Biochemist: The target is cytidine deaminase, with this sequence: MDEQVKSKLLEAAAQALENAYSPYSGISVAAAVMDDRGRIFSGVNVENASLGLTICAERNAIARAVADGAKSIEAVLIISSIGAIPPCGACRQVIAEFAMPETPILLAFEGKIIEERTLGELLPDAFKLNRDKGRS

The starting design is a minibinder of 76 residues: SSEFEERMRGVERTIDKQIARMREDGLIGANDPDGAEAREALSRIVYMLEPYGIDDPAFLERVRRVIDERVEAALQ

Modelled complex:
Amino acid sequence: MDEQVKSKLLEAAAQALENAYSPYSGISVAAAVMDDRGRIFSGVNVENASLGLTICAERNAIARAVADGAKSIEAVLIISSIGAIPPCGACRQVIAEFAMPETPILLAFEGKIIEERTLGELLPDAFKLNRDKGRS
Amino acid sequence: SSEFEERMRGVERTIDKQIARMREDGLIGANDPDGAEAREALSRIVYMLEPYGIDDPAFLERVRRVIDERVEAALQ
């Protein structure tokens, strides 16, 4: 992936991070995604007093991209206040709805990209409707 | 591992910030002399980690122990 794209993703996520809504844990997370047209959308975690209603940064970023006409997600960067953290299982599946297994997932901390993974590495057994076809 | 310890340091920093805010707001110390309410409020850090993909029992247990230690230190 182009280093300039990595810098743009990091800059967008880092800038968004200060707007994270985390009064209950104090843990801030931001994400930046790039769509099929090279546009970048950011999102932050939005905590809720009811734990199950908390929305992660990745989902917020993807929802914003799709609402603005994105057809696919070509890259994801995640930055947090507690270190390089991967998306949770639910967020990996949400990313997989719009992204190929080769899609880069960048994990950042304190203004630096710490880890580069692919979606396929993080979700090797993504939901596969046709896994039973052609097998006995 | 270095990933475990780096992440733990980030969580420790978060705990310290939350305790400082609680002290500034009058929510720890004289109004909570045994730290029970502070521990309850900080326990939210533990179960907010799961949505962020951090659910290792050993890591979560270490976070609980750090919360206890920092609340005890703050009461001194």
């Amino acid at each position: 992936m182009d280093e300039q794209v990595k810098s743009k993703l990091l800059e967008a996520a880092a800038q968004a991070l200060e707007n994270a809504y985390s009064p209950y844990s104090g843990i801030s997370v931001a994400a930046a995604v790039m769509d099929d047209r090279g546009r970048i959308f950011s999102g932050v975690n939005v905590e809720n007093a009811s734990l199950g209603l908390t929305i992660c940064a990745e989902r917020n970023a993807i929802a914003r991209a799709v609402a603005d006409g994105a057809k696919s997600i070509e890259a994801v960067l995640i930055i947090s206040s507690i270190g390089a953290i991967p998306p949770c299982g639910a967020c990996r599946q949400v990313i997989a709805e719009f992204a190929m297994p080769e899609t880069p997932i960048l994990l950042a901390f304190e203004g630096k990209i710490i880890e580069e993974r692919t979606l396929g590495e993080l979700l090797p057994d993504a939901f596969k409707l046709n896994r039973d076809k052609g097998r006995s | 591992s270095s990933e475990f310890e780096e992440r733990m340091r980030g969580v420790e920093r978060t705990i310290d910030k939350q305790i400082a805010r609680m002290r500034e707001d009058g929510l720890i110390g004289a109004n909570d002399p045994d730290g029970a309410e502070a521990r309850e409020a900080l326990s939210r850090i533990v179960y907010m980690l799961e949505p962020y993909g951090i659910d290792d029992p050993a890591f979560l247990e270490r976070v609980r122990r750090v919360i206890d230690e920092r609340v005890e230190a703050a009461l001194q």

How does it sit on the target?

Structural biologist: The structures and outcomes here are all computed predictions, not measurements. Two binder helices form the interface. On the first, Arg7 hydrogen bonds to the backbone of target Ala84, Val11 rests against target Ile82, Arg13 forms a salt bridge with target Glu110, and Thr14 meets target Gly26.

On the second, Arg44 lies against target Tyr24, Ile45 against target Ser25, Tyr47 against target Leu51, and Leu49 against target Ile27. Binder Met48 touches the target's Ser25, Glu47 and Leu51. Binder Tyr52 covers the target's Ile27, Val29 and Ile85 and hydrogen bonds to its Asn45 and Glu47. This design is our first template, meaning the best design so far, on which each trial is built and against which it is compared.

Biochemist: Does L49E improve predicted binding, or is it a liability?

Structural biologist: It's a predicted liability. Binder Leu49 makes a hydrophobic contact with target Ile27, and the glutamate variant cannot be placed reliably on the target. Burying a charge against that nonpolar side chain is probably costly. The template keeps leucine.

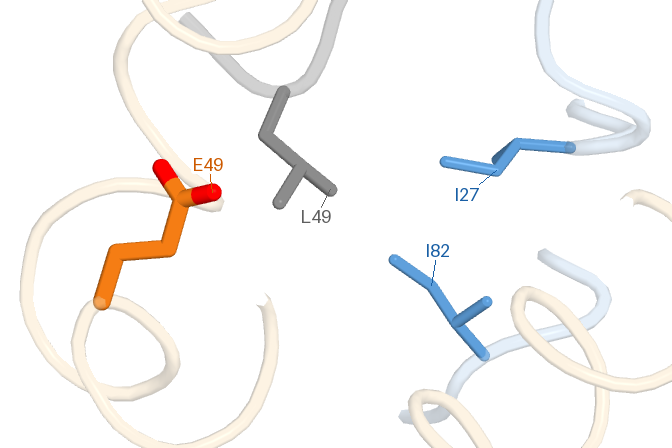
L49E is overlaid on the earlier design's pose near target Ile27 and Ile82, with the old side chain gray, the new one orange and target residues blue. In every panel, a dashed line is a polar contact in that particular model; the text follows the consensus of the predictions, so the two can differ.

Biochemist: If we swap in R7M, does the binder hold on any differently?

Structural biologist: Not really; predicted binding is about the same, so the template stays. Binder Arg7 hydrogen bonds to the backbone of target Ala84, and a methionine side chain cannot donate such a bond. The variant's placement is uncertain, however, so I can't say whether anything compensates.

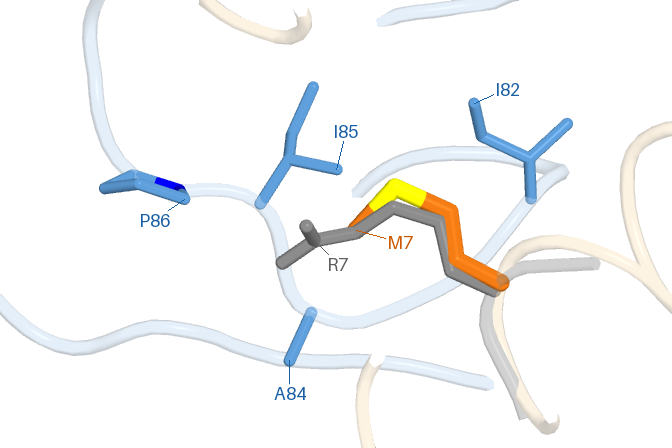
R7M is shown with target Ile82, Ala84, Ile85 and Pro86.

Biochemist: What happens to affinity when V11N is introduced?

Structural biologist: Predicted affinity falls. Binder Val11 offers a branched hydrocarbon surface to target Ile82. There is no trustworthy pose for the asparagine variant, but a polar amide is plausibly a poorer partner for isoleucine. Valine stays.

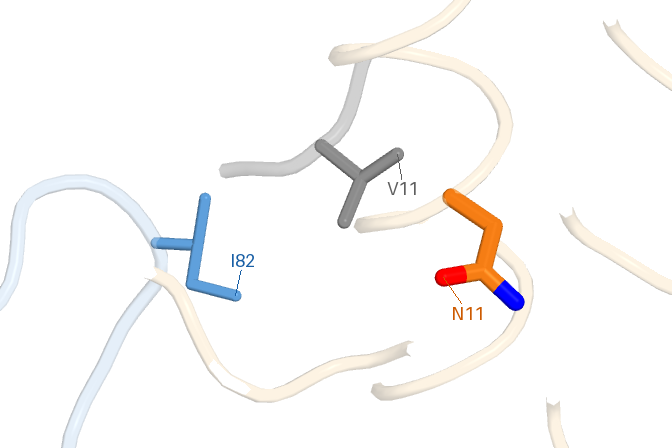
V11N is overlaid on the earlier design's pose beside target Ile82.

Biochemist: Does R44A retain, exceed or fall short of the template's binding?

Structural biologist: It exceeds it by a large predicted margin. Binder Arg44, on the second helix, lies against target Tyr24, while alanine touches both that tyrosine and target Leu51. A methyl group may let the helix settle onto this patch more easily than a long, charged side chain does. The gain comes despite losing the salt bridge from binder Arg13 to target Glu110. R44A enters the template.

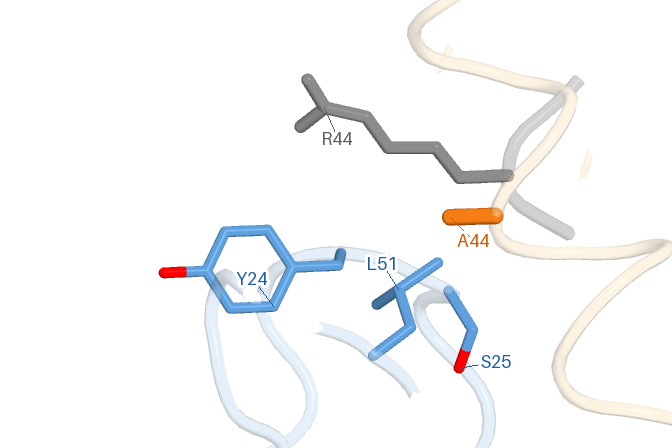
R44A is shown with target Tyr24, Ser25 and Leu51.

Biochemist: Is binding gained or reduced with K17R?

Structural biologist: Reduced, in the prediction. Binder Lys17, on the first helix, has no consistent target contact in this template, and arginine adds a hydrogen bond to the backbone of target Gly26. But binder Ala44 loses target Leu51, and binder Glu6 comes close to target Glu110, another negative charge. Those costs may outweigh the new bond, and lysine stays.

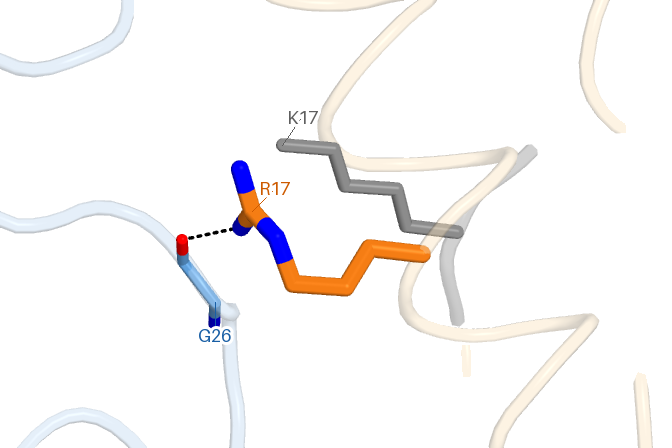
K17R is shown with target Gly26.

Biochemist: Is Y47F an improvement or a liability?

Structural biologist: Neither; it's predicted to be neutral. Binder Tyr47 lies against target Leu51 and Gly52, while phenylalanine keeps only the leucine contact. That suggests the ring matters more than its hydroxyl. The template is unchanged.

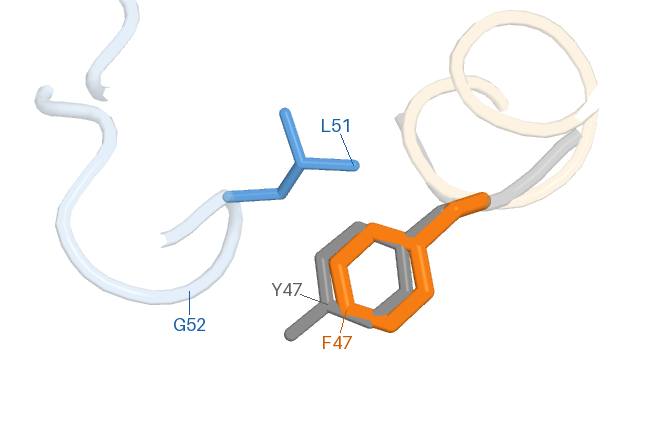
Y47F is shown with target Leu51 and Gly52.

Biochemist: With G10A swapped in, does the binder's hold change?

Structural biologist: Yes, it's predicted to hold on better. Binder Gly10 only grazes target Ile82, whereas alanine's methyl group sits against it. Alanine also generally stabilizes a helix better than glycine. Along the same helix, binder Arg13 regains its salt bridge with target Glu110, and binder Gln18 now meets target Ser25 and Gly26. Binder Glu3 is no longer near the like-charged target Glu115, though binder Ile54 loses its packing against target Ile85. G10A joins R44A in the template.

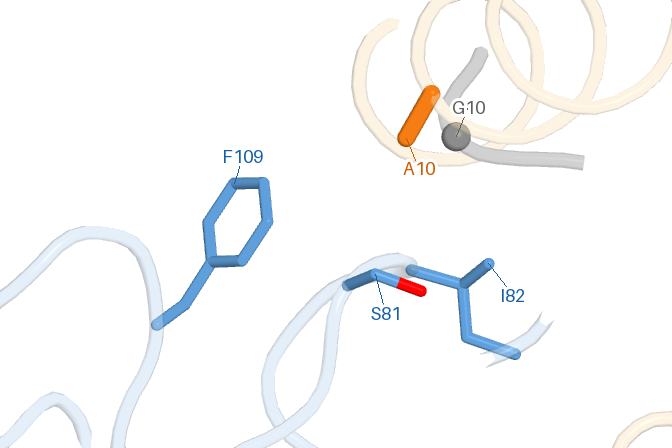
G10A is shown with target Ser81, Ile82 and Phe109.

Biochemist: What does E6L do to affinity?

Structural biologist: Computed affinity holds steady. Binder Glu6, early in the first helix, leans on target Phe109, while leucine finds no lasting contact. So that interaction seems dispensable, and a hydrophobic residue near an aromatic ring doesn't necessarily engage it. The edit isn't carried forward.

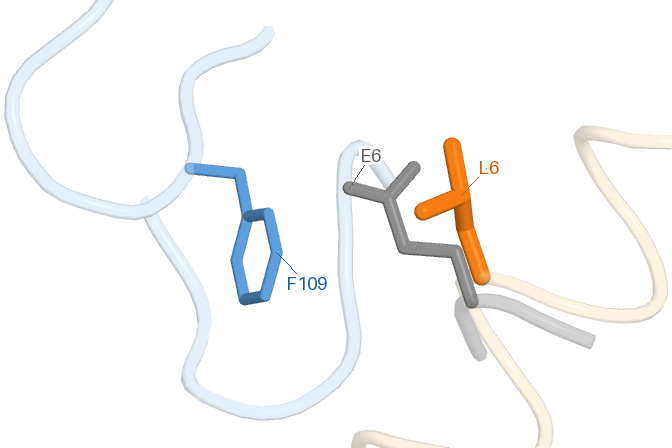
E6L is shown with target Phe109.

Biochemist: Does A44L match the template's binding, exceed it or fall short?

Structural biologist: It's predicted to fall short. Binder Ala44 now touches target Tyr24, Ser25 and Leu51, and leucine drops the serine contact. Binder Met48 also loses target Leu51 and Thr54, and binder Leu49 loses target Ile27. Since alanine beats both arginine and leucine, the likely requirement is small size, with bulk propping the second helix away from the target. Alanine stays.

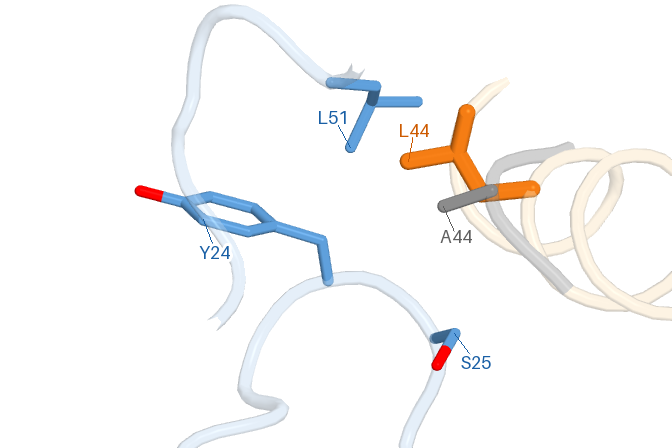
A44L is shown with target Tyr24, Ser25 and Leu51.

Biochemist: Do we gain or lose binding with A41L?

Structural biologist: We lose predicted binding. Binder position 41, on the second helix, only brushes target Tyr24 with either side chain, so the contacts don't explain the drop. The template keeps Ala41.

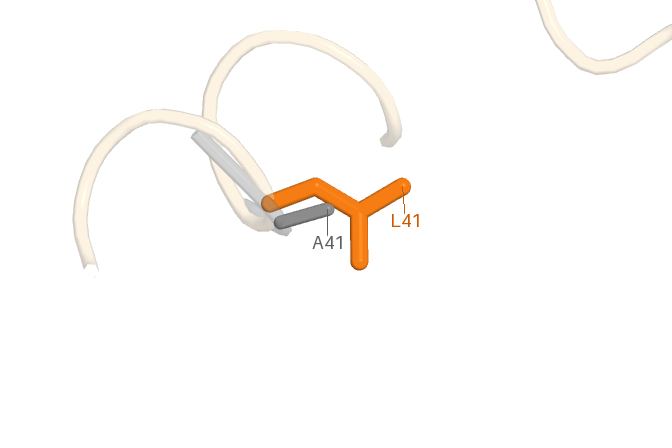
A41L is shown with no target residue close enough to be drawn.

Biochemist: Does I54L help binding or hurt it?

Structural biologist: It hurts predicted binding severely. Binder Ile54 sits in a loop, in marginal contact with target Ile82 and Ile85, and the leucine variant has no dependable pose. Such light contacts hardly account for so large a loss. Isoleucine's branch near the backbone may help shape the loop, but that is conjecture. Isoleucine stays.

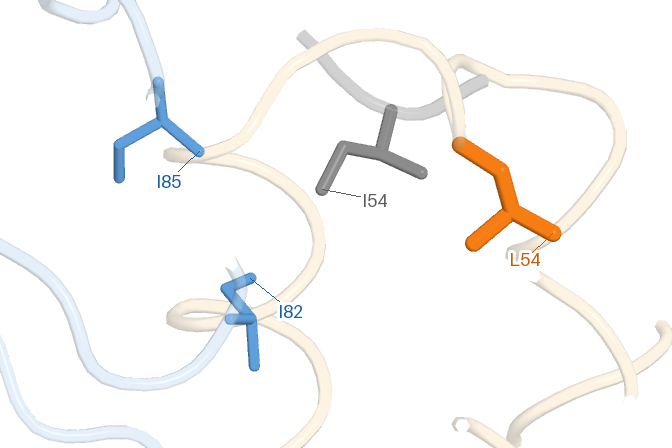
I54L is overlaid on the earlier design's pose near target Ile82 and Ile85.

Biochemist: If we swap in L49V, is the hold any different?

Structural biologist: Yes, the predicted hold is far weaker. Binder Leu49 reaches target Ile27, while the valine variant can't be positioned with confidence. Valine is shorter and less comfortable in a helix. With glutamate also losing here, I infer that the site needs leucine's shape as well as its hydrophobicity. The template stands.

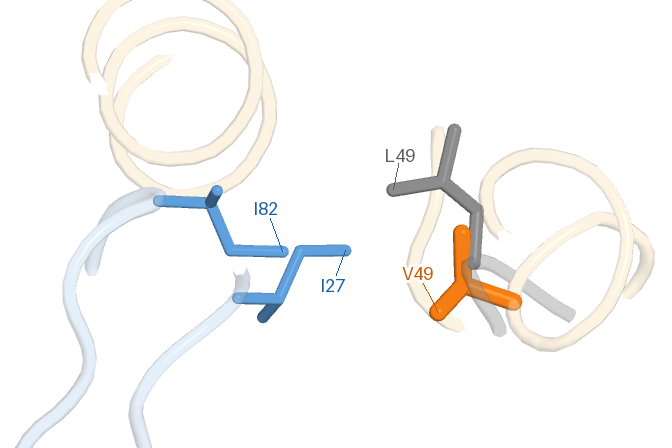
L49V is overlaid on the earlier design's pose near target Ile27 and Ile82.

Biochemist: How does affinity respond to Y52L?

Structural biologist: Predicted affinity stays about level. Binder Tyr52 covers target Ile27, Val29 and Ile85, and leucine keeps both isoleucine contacts. Nonpolar coverage of that pair may be enough, without an aromatic ring or hydroxyl. With no clear gain, tyrosine stays.

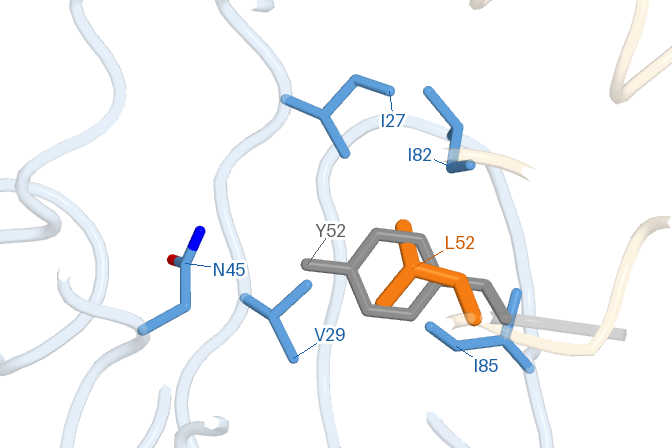
Y52L is shown with target Ile27, Val29, Asn45, Ile82 and Ile85.

Biochemist: Does K17T exceed, retain or fall short of the template's binding?

Structural biologist: It falls short in the prediction. In this template, binder Lys17 lies against target Gly26 and hydrogen bonds to its backbone. Threonine makes no stable contact, probably because it is too short. Binder Ala44 also loses target Ser25, although binder Ile54 gains packing against target Ile85. Reach can't be the whole story, since arginine also loses. Lysine is kept.

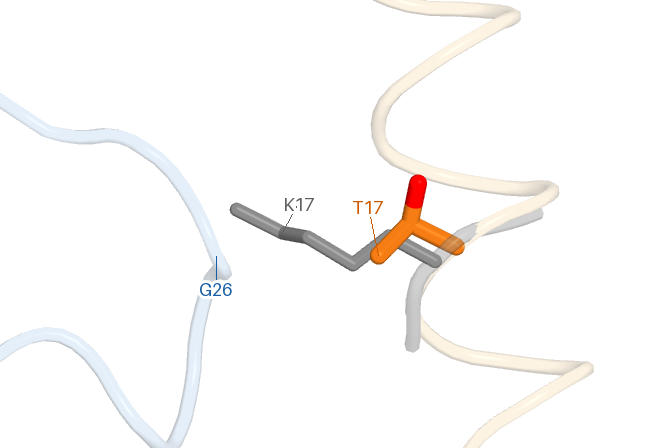
K17T is shown with target Gly26.

Biochemist: Is binding gained or reduced with A10S?

Structural biologist: Modelled binding is reduced. Both residues at binder position 10 sit against target Ile82, so no lost contact explains it. Serine's hydroxyl probably suits that nonpolar neighbor less well, and serine, like glycine, favors helices less than alanine. The template keeps Ala10.

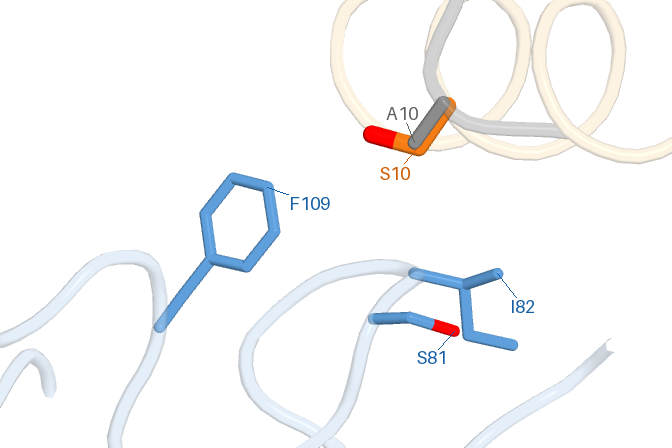
A10S is shown with target Ser81, Ile82 and Phe109.

Biochemist: Does P51H improve binding, or is it a liability?

Structural biologist: It greatly improves predicted binding. Proline and histidine at binder position 51 both merely skim target Cys88, so the contacts leave the gain unexplained. Proline constrains the backbone and lacks an amide hydrogen, so replacing it might relax the second helix, but this trial can't separate losing proline from gaining histidine. P51H joins G10A/R44A in the template.

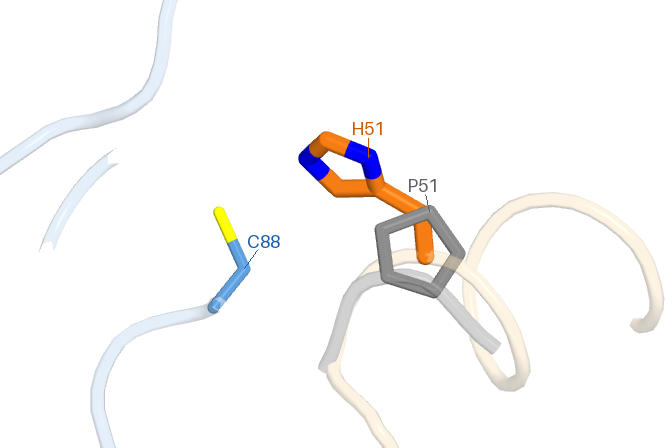
P51H is shown with target Cys88.

Biochemist: Does the binder hold on differently with R7Y?

Structural biologist: Yes, its predicted hold weakens. Binder Arg7 now hydrogen bonds to the backbones of target Ile82 and Ala84. Tyrosine keeps only the latter bond while lying across target Ile82, Gly83 and Ala84. Binder Val11 loses target Ile82, and binder Glu6 leaves both target Phe109 and the repulsive target Glu110. Since flexible methionine is tolerated in the starting design, the trouble may be a rigid ring displacing its neighbors. Arginine stays.

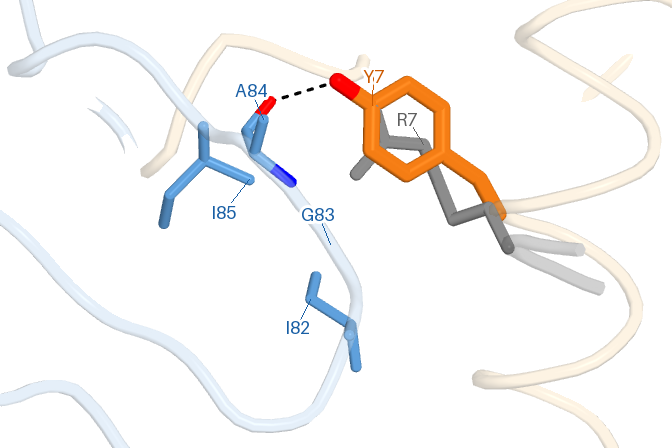
R7Y is shown with target Ile82, Gly83, Ala84 and Ile85.

Biochemist: What happens to affinity with M48Y?

Structural biologist: Predicted affinity falls. Binder Met48 touches target Ser25, Leu51 and Thr54. Tyrosine keeps these, adds target Glu47 and hydrogen bonds to target Thr54, yet binder Ala44 loses target Ser25 and Leu51. The bulkier ring may gain its contacts at the expense of the neighboring helical turn. Methionine stays.

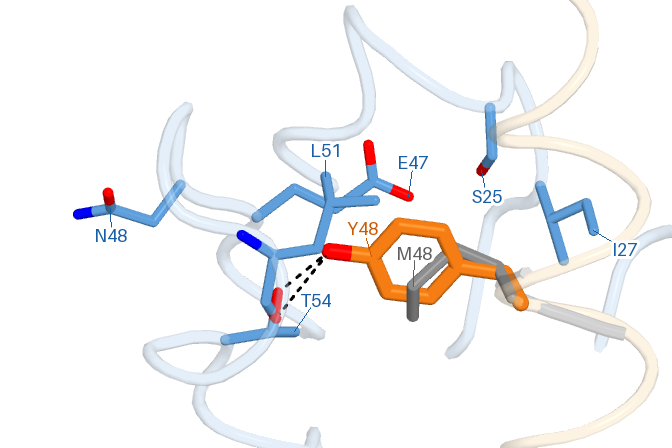
M48Y is shown with target Ser25, Ile27, Glu47, Asn48, Leu51 and Thr54.

Biochemist: Which design comes out best overall?

Structural biologist: G10A/R44A/P51H, which has a confidently modelled interface and is predicted to bind far better than the start. Its sequence is: SSEFEERMRAVERTIDKQIARMREDGLIGANDPDGAEAREALSAIVYMLEHYGIDDPAFLERVRRVIDERVEAALQ

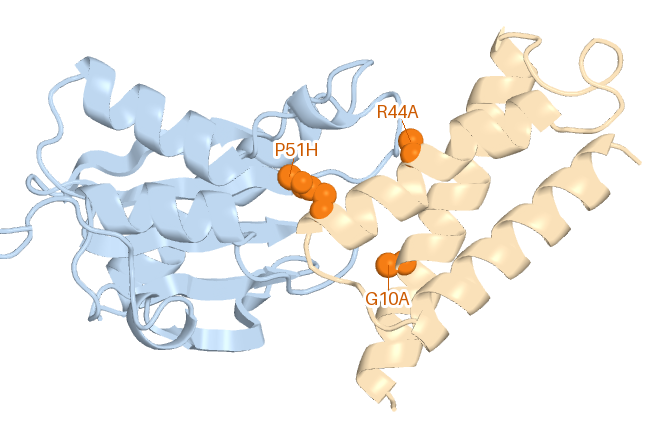
The whole final complex is shown with the target pale blue, the binder pale orange and the G10A/R44A/P51H side chains as orange spheres.

Biochemist: So what does this target want from a binder?

Structural biologist: The predictions favor two closely seated helices presenting nonpolar side chains of the appropriate size. On the binder's first helix, that means Ala10 and Val11 against target Ile82, with Arg7 and Lys17 reaching the target's backbone. On the second, it means a small Ala44 against target Tyr24, Ser25 and Leu51, a flexible Met48 next to it, and Leu49 against target Ile27. They also favor binder Ala41 and, strongly, His51 over proline and Ile54 over leucine, for reasons the contacts don't reveal.

The binder has some latitude, tolerating leucine at 6 or 52, phenylalanine at 47 and, with an uncertain pose, methionine at 7. The predictions disfavor polar replacements at 10, 11 and 49, valine at 49, arginine or threonine at 17, extra bulk at 41 and 44, and tyrosine at 7 or 48. A new contact is best judged together with what its neighbors lose.